# Nineteen residue-level questions at a capsid protein surface

The target is a capsid protein, or possibly one domain of it: MDEPKILPEWRQAVRDFLQEGFKAGDVISKAWLEEHFEIRALDEDEQMTAAEYQERQFKWLQCIDSFRAELLEEHQIYLANVHGTGYRLVPPGDQTAVAQDRFEAQVRKAYKQTDKTLRNVRLAELTDDERRKNVDAIAKLSMLRGMHKGLLE
The starting binder is a minibinder of 78 residues: SELKEIVFQLALLIIEAADSNLKKMMAKPKEEIDTLLEFIAFAFRNSSPENKQKLLSAIRKSKFLKDPDILRRLVDFM

The two are predicted to dock like this:
């Protein structure tokens, strides 16, 4: 197993980002991030094995998470994902509203879609064990929804 | 916080439900799948370091998220 580098790529990317002088409203491209995370661009992935592809994706997931967290927590810079394009520096005046709207909307959507999935299973095609797991999942979802509603009151 | 724990638990439930219903899940409209993937990404970002490791383990083991297209779409929501 290769041992860790002196500095993780995402830490260097944070330094590069701050030096670049991005301003509120700017969009940081995926290509910029791939370059500074030292992560292979996906349009070159035709030569990757399935295992290499999976590890590339996990590296990206962890690098972008750490990058965004460091910028937010240590530098008060909030990046919002602009799907298909990159990440936008959200102006400080918009930050609270953007964070609140995304949180509540995502939770509501997830409950709705999960409930729909669990309740639309062809029960006759399930083994007894699978059916028990389905019932347990529906109960757990209902409990999580109840706990969430209690926190909002 | 308690809310972050609920979000984490819901993400684990989504992954488990998707794996238990893989055939039906893969047949869903792109928008419905993307809603769940976006939430998993959201939960990952908002989880404690310990819970992030649990989510990574769950993602690595998931038959649903092992699909290259599904994994790419999850990553795109990060």
């Amino acid at each position: 197993m290769d041992e860790p580098k002196i500095l993780p790529e995402w830490r260097q990317a944070v330094r590069d980002f701050l030096q670049e002088g991005f301003k509120a409203g700017d969009v940081i491209s995926k290509a910029w991030l791939e370059e500074h995370f030292e992560i292979r661009a996906l349009d070159e992935d035709e030569q990757m094995t399935a295992a290499e592809y999976q590890e590339r994706q996990f590296k990206w997931l962890q690098c972008i998470d750490s990058f965004r967290a460091e910028l937010l927590e240590e530098h008060q810079i909030y990046l919002a994902n602009v799907h298909g394009t990159g990440y936008r520096l959200v102006p400080p005046g918009d930050q609270t509203a953007v964070a609140q709207d995304r949180f509540e909307a995502q939770v509501r959507k997830a409950y709705k879609q999960t409930d729909k999935t669990l309740r639309n299973v062809r029960l006759a095609e399930l083994t007894d064990d699978e059916r028990r797991k389905n019932v347990d999942a529906i109960a757990k979802l209902s409990m999580l929804r109840g706990m969430h509603k209690g926190l909002l009151e | 916080s308690e809310l972050k724990e609920i979000v984490f638990q819901l993400a684990l439930l989504i992954i488990e439900a998707a794996d238990s219903n893989l055939k039906k899940m893969m047949a869903k409209p792109k928008e419905e799948i993307d809603t769940l993937l976006e939430f998993i990404a959201f939960a990952f970002r908002n989880s404690s370091p310990e819970n992030k490791q649990k989510l990574l383990s769950a993602i690595r083991k998931s038959k649903f998220l092992k699909d290259p297209d599904i994994l790419r779409r999850l990553v795109d929501f990060m």

The structures here are predicted, and the rankings come from interface scores calculated on those structures, so nothing below has been measured at the bench.

The target's site is mostly helical, and it combines greasy patches with charged edges. The binder covers it with five short helices. Helix 1 lies against a hydrophobic stretch of the target that includes F103, L141, L144, M147 and L151. Helix 3 follows the target's residues from F103 to T117, where polar side chains such as Q106 and Q113 alternate with small or greasy ones. Helices 4 and 5 cover a second patch around the target's Y53, F58, W60 and L61, bordered by charged K30, E55 and D65. Each candidate below is compared with the reference, meaning the best design so far.

1. What happens if two helix 1 residues facing the greasy stretch are reshaped together, with I6L and L10F? The candidate ranks worse, and the starting design remains the reference. I6 had packed against the target's M147, H148 and L151; L6 reaches L144 and H148 instead. L10 had sat on A110 and Y111, while F10 keeps Y111 and moves onto L141 and L144. Elsewhere, the binder's E2 loses L151 and its E32 loses a salt bridge with K116. Hydrophobic character is kept at both positions, so the change of shape may be what hurts, though the pair cannot be separated.

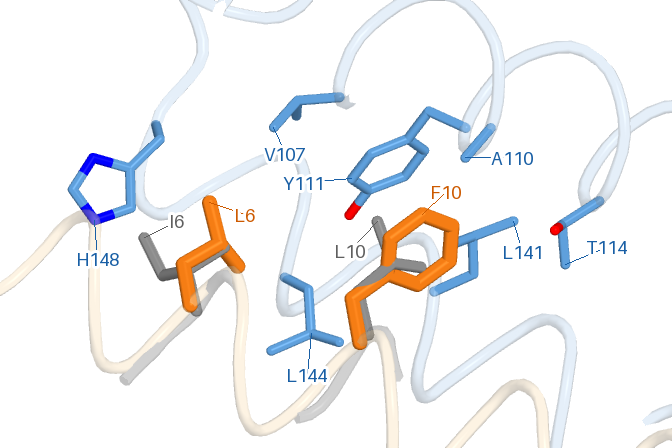
The binder's I6L and L10F, with old side chains in gray, new ones in orange and target residues including Y111, L144 and H148 in blue. Here and below, any dashes link polar atoms that lie close in one sampled model; the text counts only contacts that most of the models share.

2. Can a helix 5 side chain be trimmed almost to nothing, with V75A? This candidate ranks about the same, so the reference does not change. V75 packs on the target's Q57 and W60. A75 gives up that packing, and the binder's backbone at this position now hydrogen-bonds to W60. The binder's F44 also loses its contact with L61, while L13 gains one with T114. The small side chain seems to be tolerated here, perhaps because the new backbone bond offsets the lost packing.

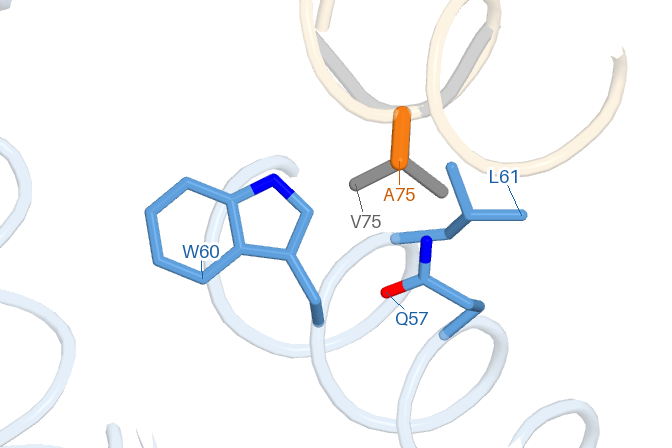
The binder's V75A beside the target's Q57, W60 and L61.

3. Does helix 2 need its long, charged lysine near the target's N120, or would K24H do? With histidine the candidate ranks better and becomes the new reference. K24 had packed on N120 and hydrogen-bonded to that residue's backbone. H24 packs on V121 instead, and the binder's neighboring N21 comes to rest on V121 too. One plausible reading is that a flatter, aromatic ring suits greasy V121 better than a lysine does.

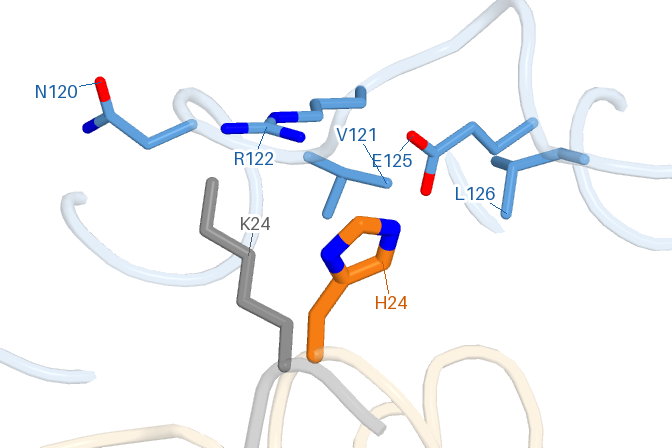
The binder's K24H near the target's N120 and V121.

4. How does the second patch respond when an aromatic residue in helix 3 and a charged one in helix 5 are both softened, with F44L and D76N? The answer is a candidate that ranks worse, and the reference with H24 stands. F44 had packed on the target's L61 and D65, whereas L44 only grazes D65. D76 had formed a salt bridge with K30; N76 replaces it with a hydrogen bond, and the backbone bond to N81 survives. Lost aromatic bulk and lost charge could each contribute, and this pair does not say which matters more.

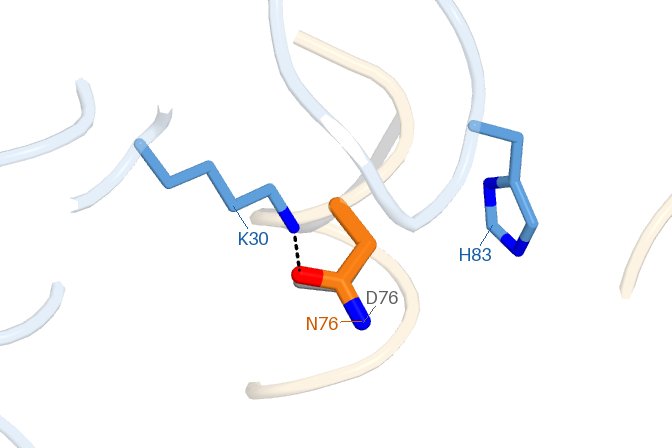
The binder's D76N facing the target's K30 and H83.

5. What if one polar side chain in helix 3 becomes greasy while a charged one in helix 5 becomes neutral, with T35V and R72Q? Together they rank better, and both are carried forward in a new reference. V35 packs on the same target residues as T35 did, K109 and Q113. R72 had only loose contact with L42, Y53 and Q57, but Q72 hydrogen-bonds to both Y53 and Q57. The one recorded cost is a backbone bond from the binder's M78 to Y87. The clearest gain is at position 72, where a neutral amide may suit these polar neighbors, but the two replacements were not tested apart.

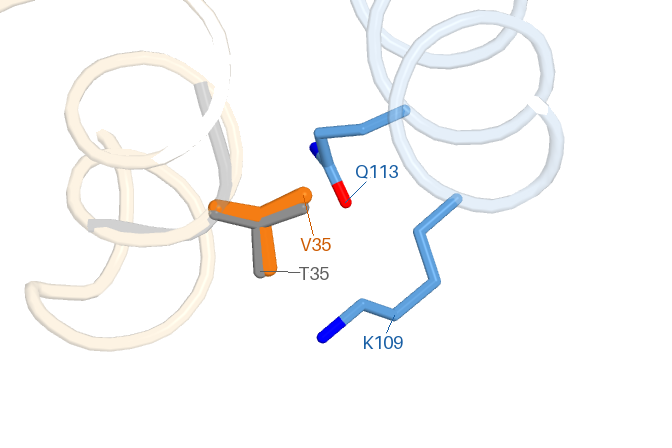
The binder's T35V over the target's K109 and Q113.

6. Could a much larger aromatic in helix 1 pair well with a branched aliphatic in helix 3, as in L13W and F42I? This candidate ranks worse, leaving the reference in place. L13 packs on the target's A137, K140 and L141; W13 holds K140, adds L144 and drops the other two. At position 42 the contacts with F103 and Q106 are unchanged. Around them, the binder's E2, L3 and I6 each lose a contact at the L151 end of the stretch, although V7, V75 and M78 each gain one. The bulk of tryptophan may disturb how helix 1 sits, but F42I could also play a part.

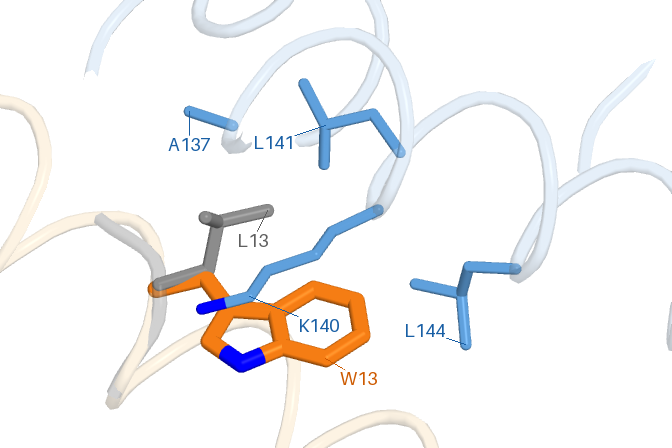
The binder's L13W against the target's A137, K140, L141 and L144.

7. Are the aliphatic residues of helix 1 interchangeable, so that L10V and I14L would pass unnoticed? The candidate ranks far worse, and the reference is kept. V10 still packs on the target's Y111 and L144, but L14 barely meets T114, which I14 had packed against. The binder's H24 loses both its packing on V121 and its hydrogen bond to the backbone of T117, and K28 loses its bond to T117. A17, M25 and M78 pick up contacts without rescuing the ranking. Small differences in aliphatic shape may matter here, though the contacts alone hardly account for so large a drop.

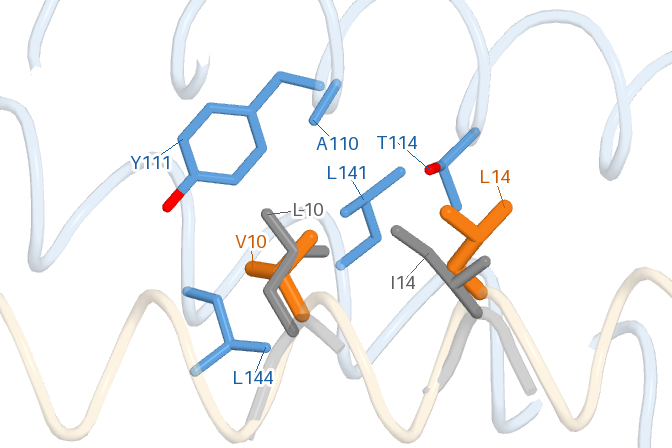
The binder's L10V and I14L near the target's Y111, T114 and L144.

8. Can the binder do without two of its charged side chains, with E38T in helix 3 and R60I in helix 4? It ranks worse, and the reference carries on unchanged. E38 both packs on the target's Q106 and hydrogen-bonds to it, while T38 finds no lasting partner. R60 packs on F58 and forms a salt bridge with E55; I60 keeps the first and, being uncharged, cannot keep the second. The losses at both sites fit the poorer ranking, but their shares remain unknown.

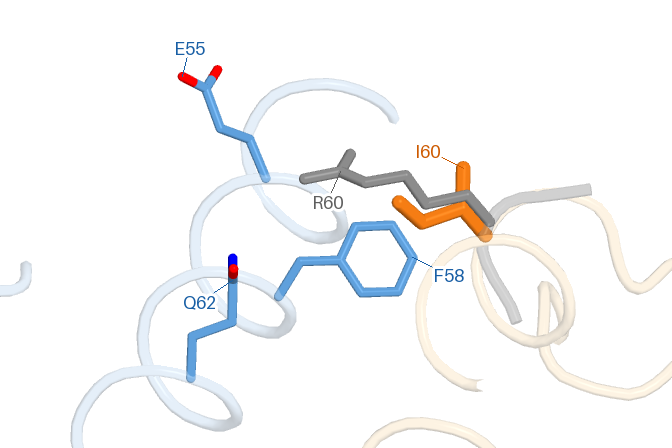
The binder's R60I beside the target's E55 and F58.

9. Would helix 5 benefit from a large aromatic at its start and a smaller side chain near its end, with P68F and F77I? Here the candidate ranks worse, so neither replacement is kept. F68 actually gains packing on the target's A50 while holding Y53 and the backbone bond to it. I77 keeps its backbone bond to N81 but loses the packing F77 had on H83. Away from the edits, the binder's E38 lets go of Q106 and F44 lets go of L61. More contact at position 68 evidently does not make up for the rest, and the pair hides which replacement costs more.

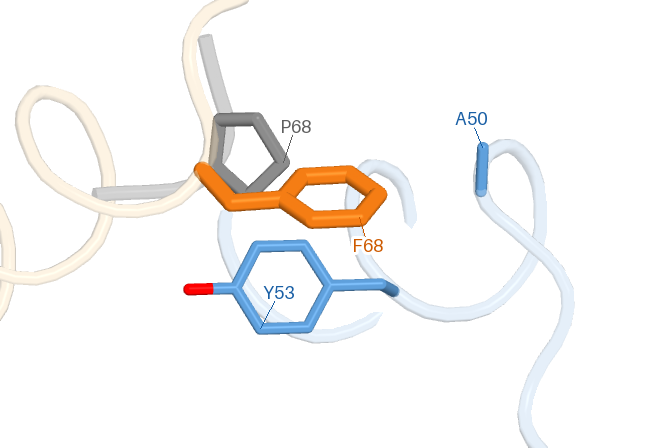
The binder's P68F against the target's A50 and Y53.

10. What if helix 1 is trimmed by one carbon and a loop lysine loses its charge, with I6V and K28N? The candidate ranks about the same, and the reference is retained. I6 packs on the target's L144, M147, H148 and L151, whereas V6 holds only M147. K28 packs on T117 and hydrogen-bonds to it; N28 scarcely reaches it. New contacts appear nearby, including a salt bridge from the binder's E16 to K140 and packing of S20 on K133 and M25 on T117. These gains may balance the losses.

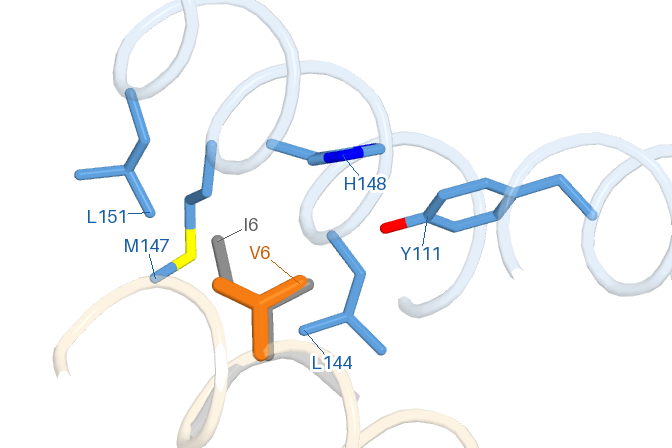
The binder's I6V near the target's L144, M147, H148 and L151.

11. Is there room for a polar amide in helix 2 and a larger aromatic in helix 3, with H24N and F39W? Ranked against the reference, this candidate comes out worse and is set aside. H24 packs on the target's N120 and V121 and hydrogen-bonds to the backbone of T117, but N24 makes only faint contact in that area. W39 packs on the same Q106, V107 and A110 as F39 does. The binder's L10, K28 and E38 each lose a contact as well. The loss of the aromatic ring at position 24 is one possible cause, and the extra size at 39 is another.

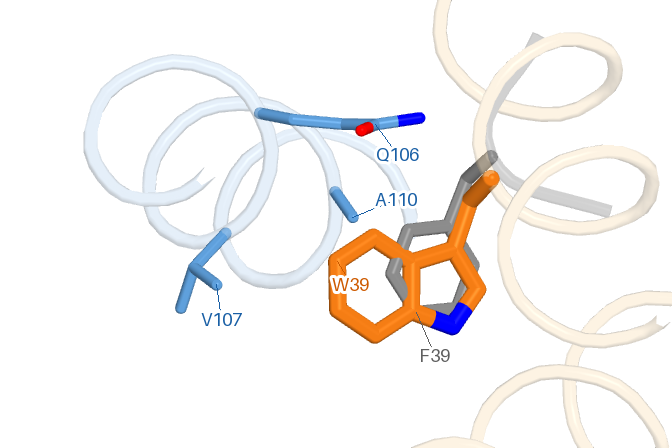
The binder's F39W over the target's Q106, V107 and A110.

12. Can a tyrosine in helix 1 make up for a missing charge in helix 3, with I14Y and E32Q? It does not appear to, as the candidate ranks worse and the reference holds. Y14 packs on the target's A110, Q113 and T114, where I14 had touched only T114. E32, however, had packed on Q113, hydrogen-bonded to it and formed a salt bridge with K116; neutral Q32 barely meets either residue. The binder's H24 and K28 also lose contacts. The missing charge may weigh on the result, but I14Y cannot be cleared.

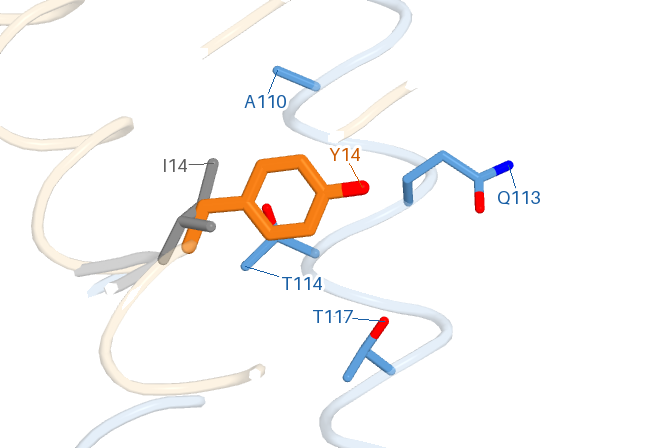
The binder's I14Y among the target's A110, Q113 and T114.

13. Does the loop lysine matter by itself, if K28L makes it greasy? Hardly, it seems: the candidate ranks about the same, and the reference keeps its lysine. K28 packs on the target's T117 and hydrogen-bonds to it, while L28 makes only slight contact there. That bond may therefore contribute little to the predicted binding.

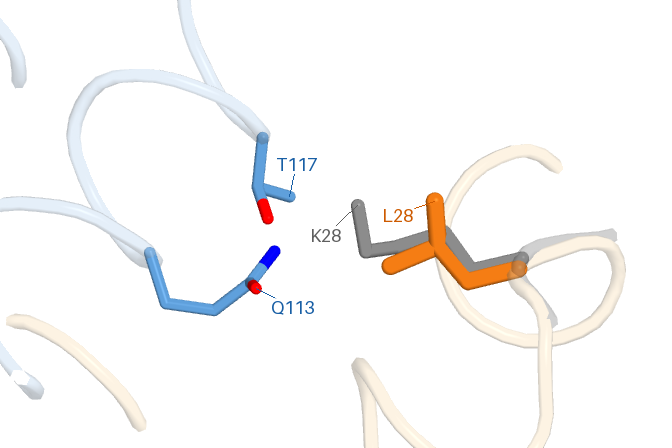
The binder's K28L near the target's Q113 and T117.

14. And if the same loop position takes a short polar side chain, with K28N alone? Again the ranking is about the same, and again the reference stays. N28 loses both the packing and the hydrogen bond to the target's T117, while the binder's S20 gains packing on K133 and M25 gains it on T117. With leucine and asparagine both tolerated, the position looks permissive.

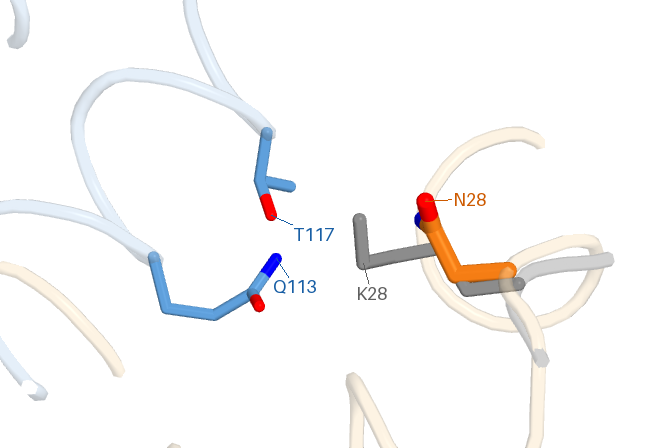
The binder's K28N near the target's Q113 and T117.

15. Is glutamine special in helix 5, or will Q72H serve as well? Histidine ranks about the same, so the reference is not replaced. Q72 hydrogen-bonds to the target's Y53 and Q57, whereas H72 keeps only the bond to Y53, and the backbone bond from the binder's P68 to Y53 disappears. Another polar side chain that still reaches Y53 seems to be acceptable.

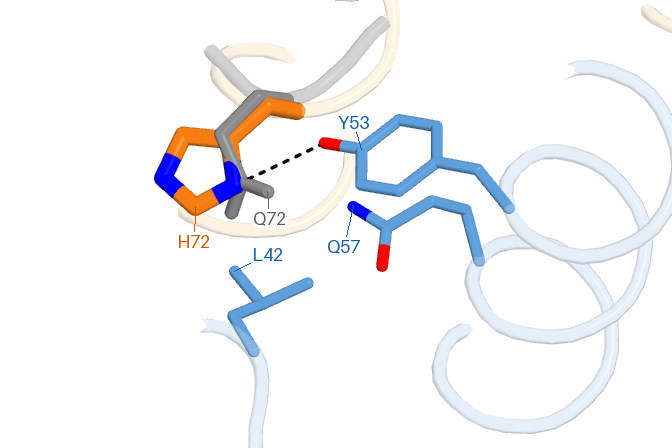
The binder's Q72H beside the target's Y53 and Q57.

16. Can helix 3 accept a shorter acid and a polar ring in place of a leucine, with E32D and L36H? The candidate ranks about the same, and the reference remains. D32 preserves the salt bridge with the target's K116 and the packing on Q113, losing only the hydrogen bond to Q113. H36 packs on Q113 as L36 did, adds T114 and hydrogen-bonds to T117. Keeping the negative charge at position 32 may help the pair hold level.

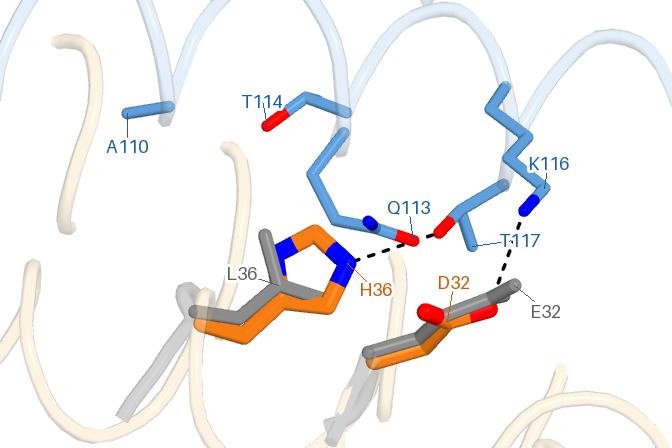
The binder's E32D and L36H near the target's Q113, T114, K116 and T117.

17. Since helix 5 faces aromatic residues at position 75, would it welcome one of its own, with V75F? Far from it: the candidate ranks far worse, and valine stays in the reference. F75 keeps the target's Q57 and adds F58 and L61, but loses W60. The binder's L56, F77 and M78 each give up a contact, including F77's backbone bond to N81. Alanine was tolerated at this position, so the likeliest problem is too much bulk.

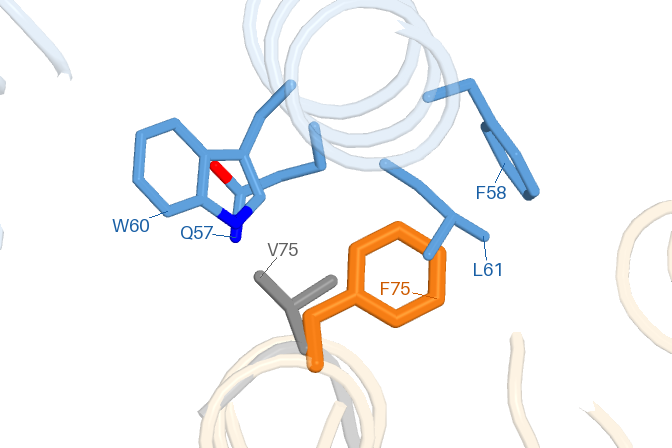
The binder's V75F among the target's Q57, F58, W60 and L61.

18. What if helix 3 becomes more polar at one position and slimmer at another, with V35Q and F39V? The candidate ranks worse, and the reference is unchanged. Q35 hydrogen-bonds to the target's Q113 and packs on it, but loses K109. V39 keeps A110 and adds Q113, while losing the Q106 and V107 that F39 covers. In helix 1, the binder's I6, V7 and L10 trade some contacts for others. The smaller side chain at 39 may leave part of the surface uncovered, though V35Q shares any blame.

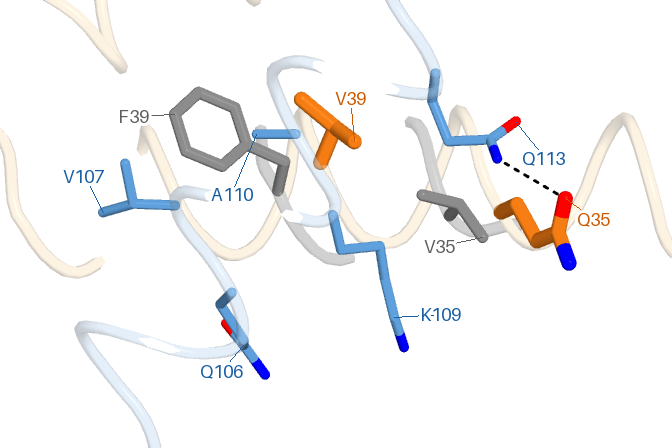
The binder's V35Q and F39V near the target's Q106, V107, K109 and Q113.

19. Could two greasy positions take more flexible side chains, with F42L in helix 3 and I59M in helix 4? This candidate ranks better and becomes the reference. L42 packs on the target's F103 and Q106, exactly as F42 did. M59 holds F58 and adds L61. On the other side of the ledger, the binder's H24 loses its contacts with T117 and V121, and K28 loses its packing on T117. The added contact at position 59 may help, but the pair leaves the credit shared.

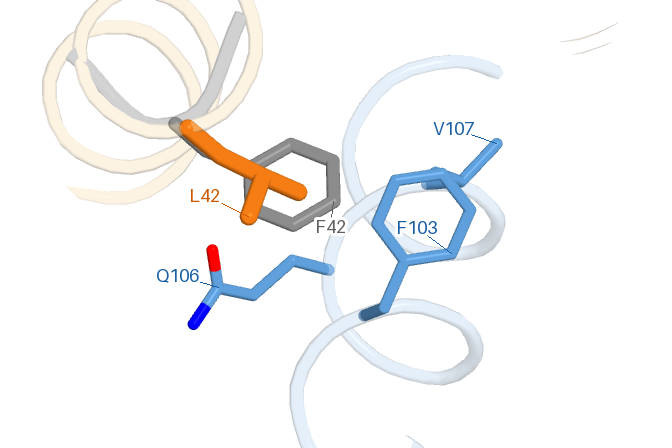
The binder's F42L over the target's F103 and Q106.

The overall best design is therefore the starting binder with K24H, T35V, R72Q, F42L and I59M, and it ranks far better than the start: SELKEIVFQLALLIIEAADSNLKHMMAKPKEEIDVLLEFIALAFRNSSPENKQKLLSAMRKSKFLKDPDILQRLVDFM

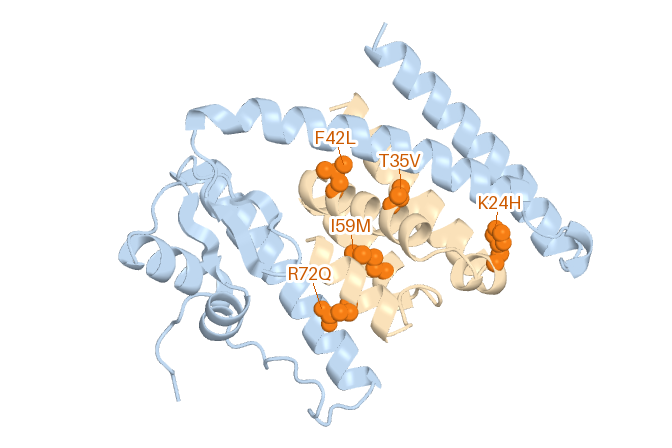
The whole predicted complex, with the target in pale blue, the binder in pale orange and the side chains that differ from the start shown as orange spheres.

What does this target want from a binder? Above all, the predictions favor a well-fitted aliphatic face on helix 1. Positions 6, 10, 13 and 14 meet the target's greasy stretch and the residues beside it, and the reference keeps I6, L10, L13 and I14. Valine at 6 is tolerated alongside K28N, but every other change tried on this face belongs to a pair that ranks worse or far worse. Swapping one greasy side chain for another is not automatically safe.

On helix 3, the predictions favor an acid at 32 to face the target's K116, phenylalanine at 39 over V107 and A110, and leucine at 42 over F103 and Q106. Valine at 35 and glutamate at 38 also belong to the best design. Much of this evidence comes from paired edits, so it suggests preferences without proving them. Position 36 appears able to take either leucine or histidine.

Around the second patch, the favored pattern is a greasy side chain at 44 and 59, with charges placed opposite their partners: R60 toward the target's E55 and D76 toward its K30. Position 72 suits a neutral or polar side chain that can hydrogen-bond to Y53. Position 75 should stay small, since alanine holds level while phenylalanine, tested alone, ranks far worse.

Near the target's N120 and V121, histidine at 24 is the one replacement there that ranks better by itself. Loop position 28 is forgiving and offers a place to adjust other properties. The main things to avoid are extra bulk at 75, loss of matched charges, and the assumption that more contacts must mean a better ranking: several candidates gain contacts and still rank worse.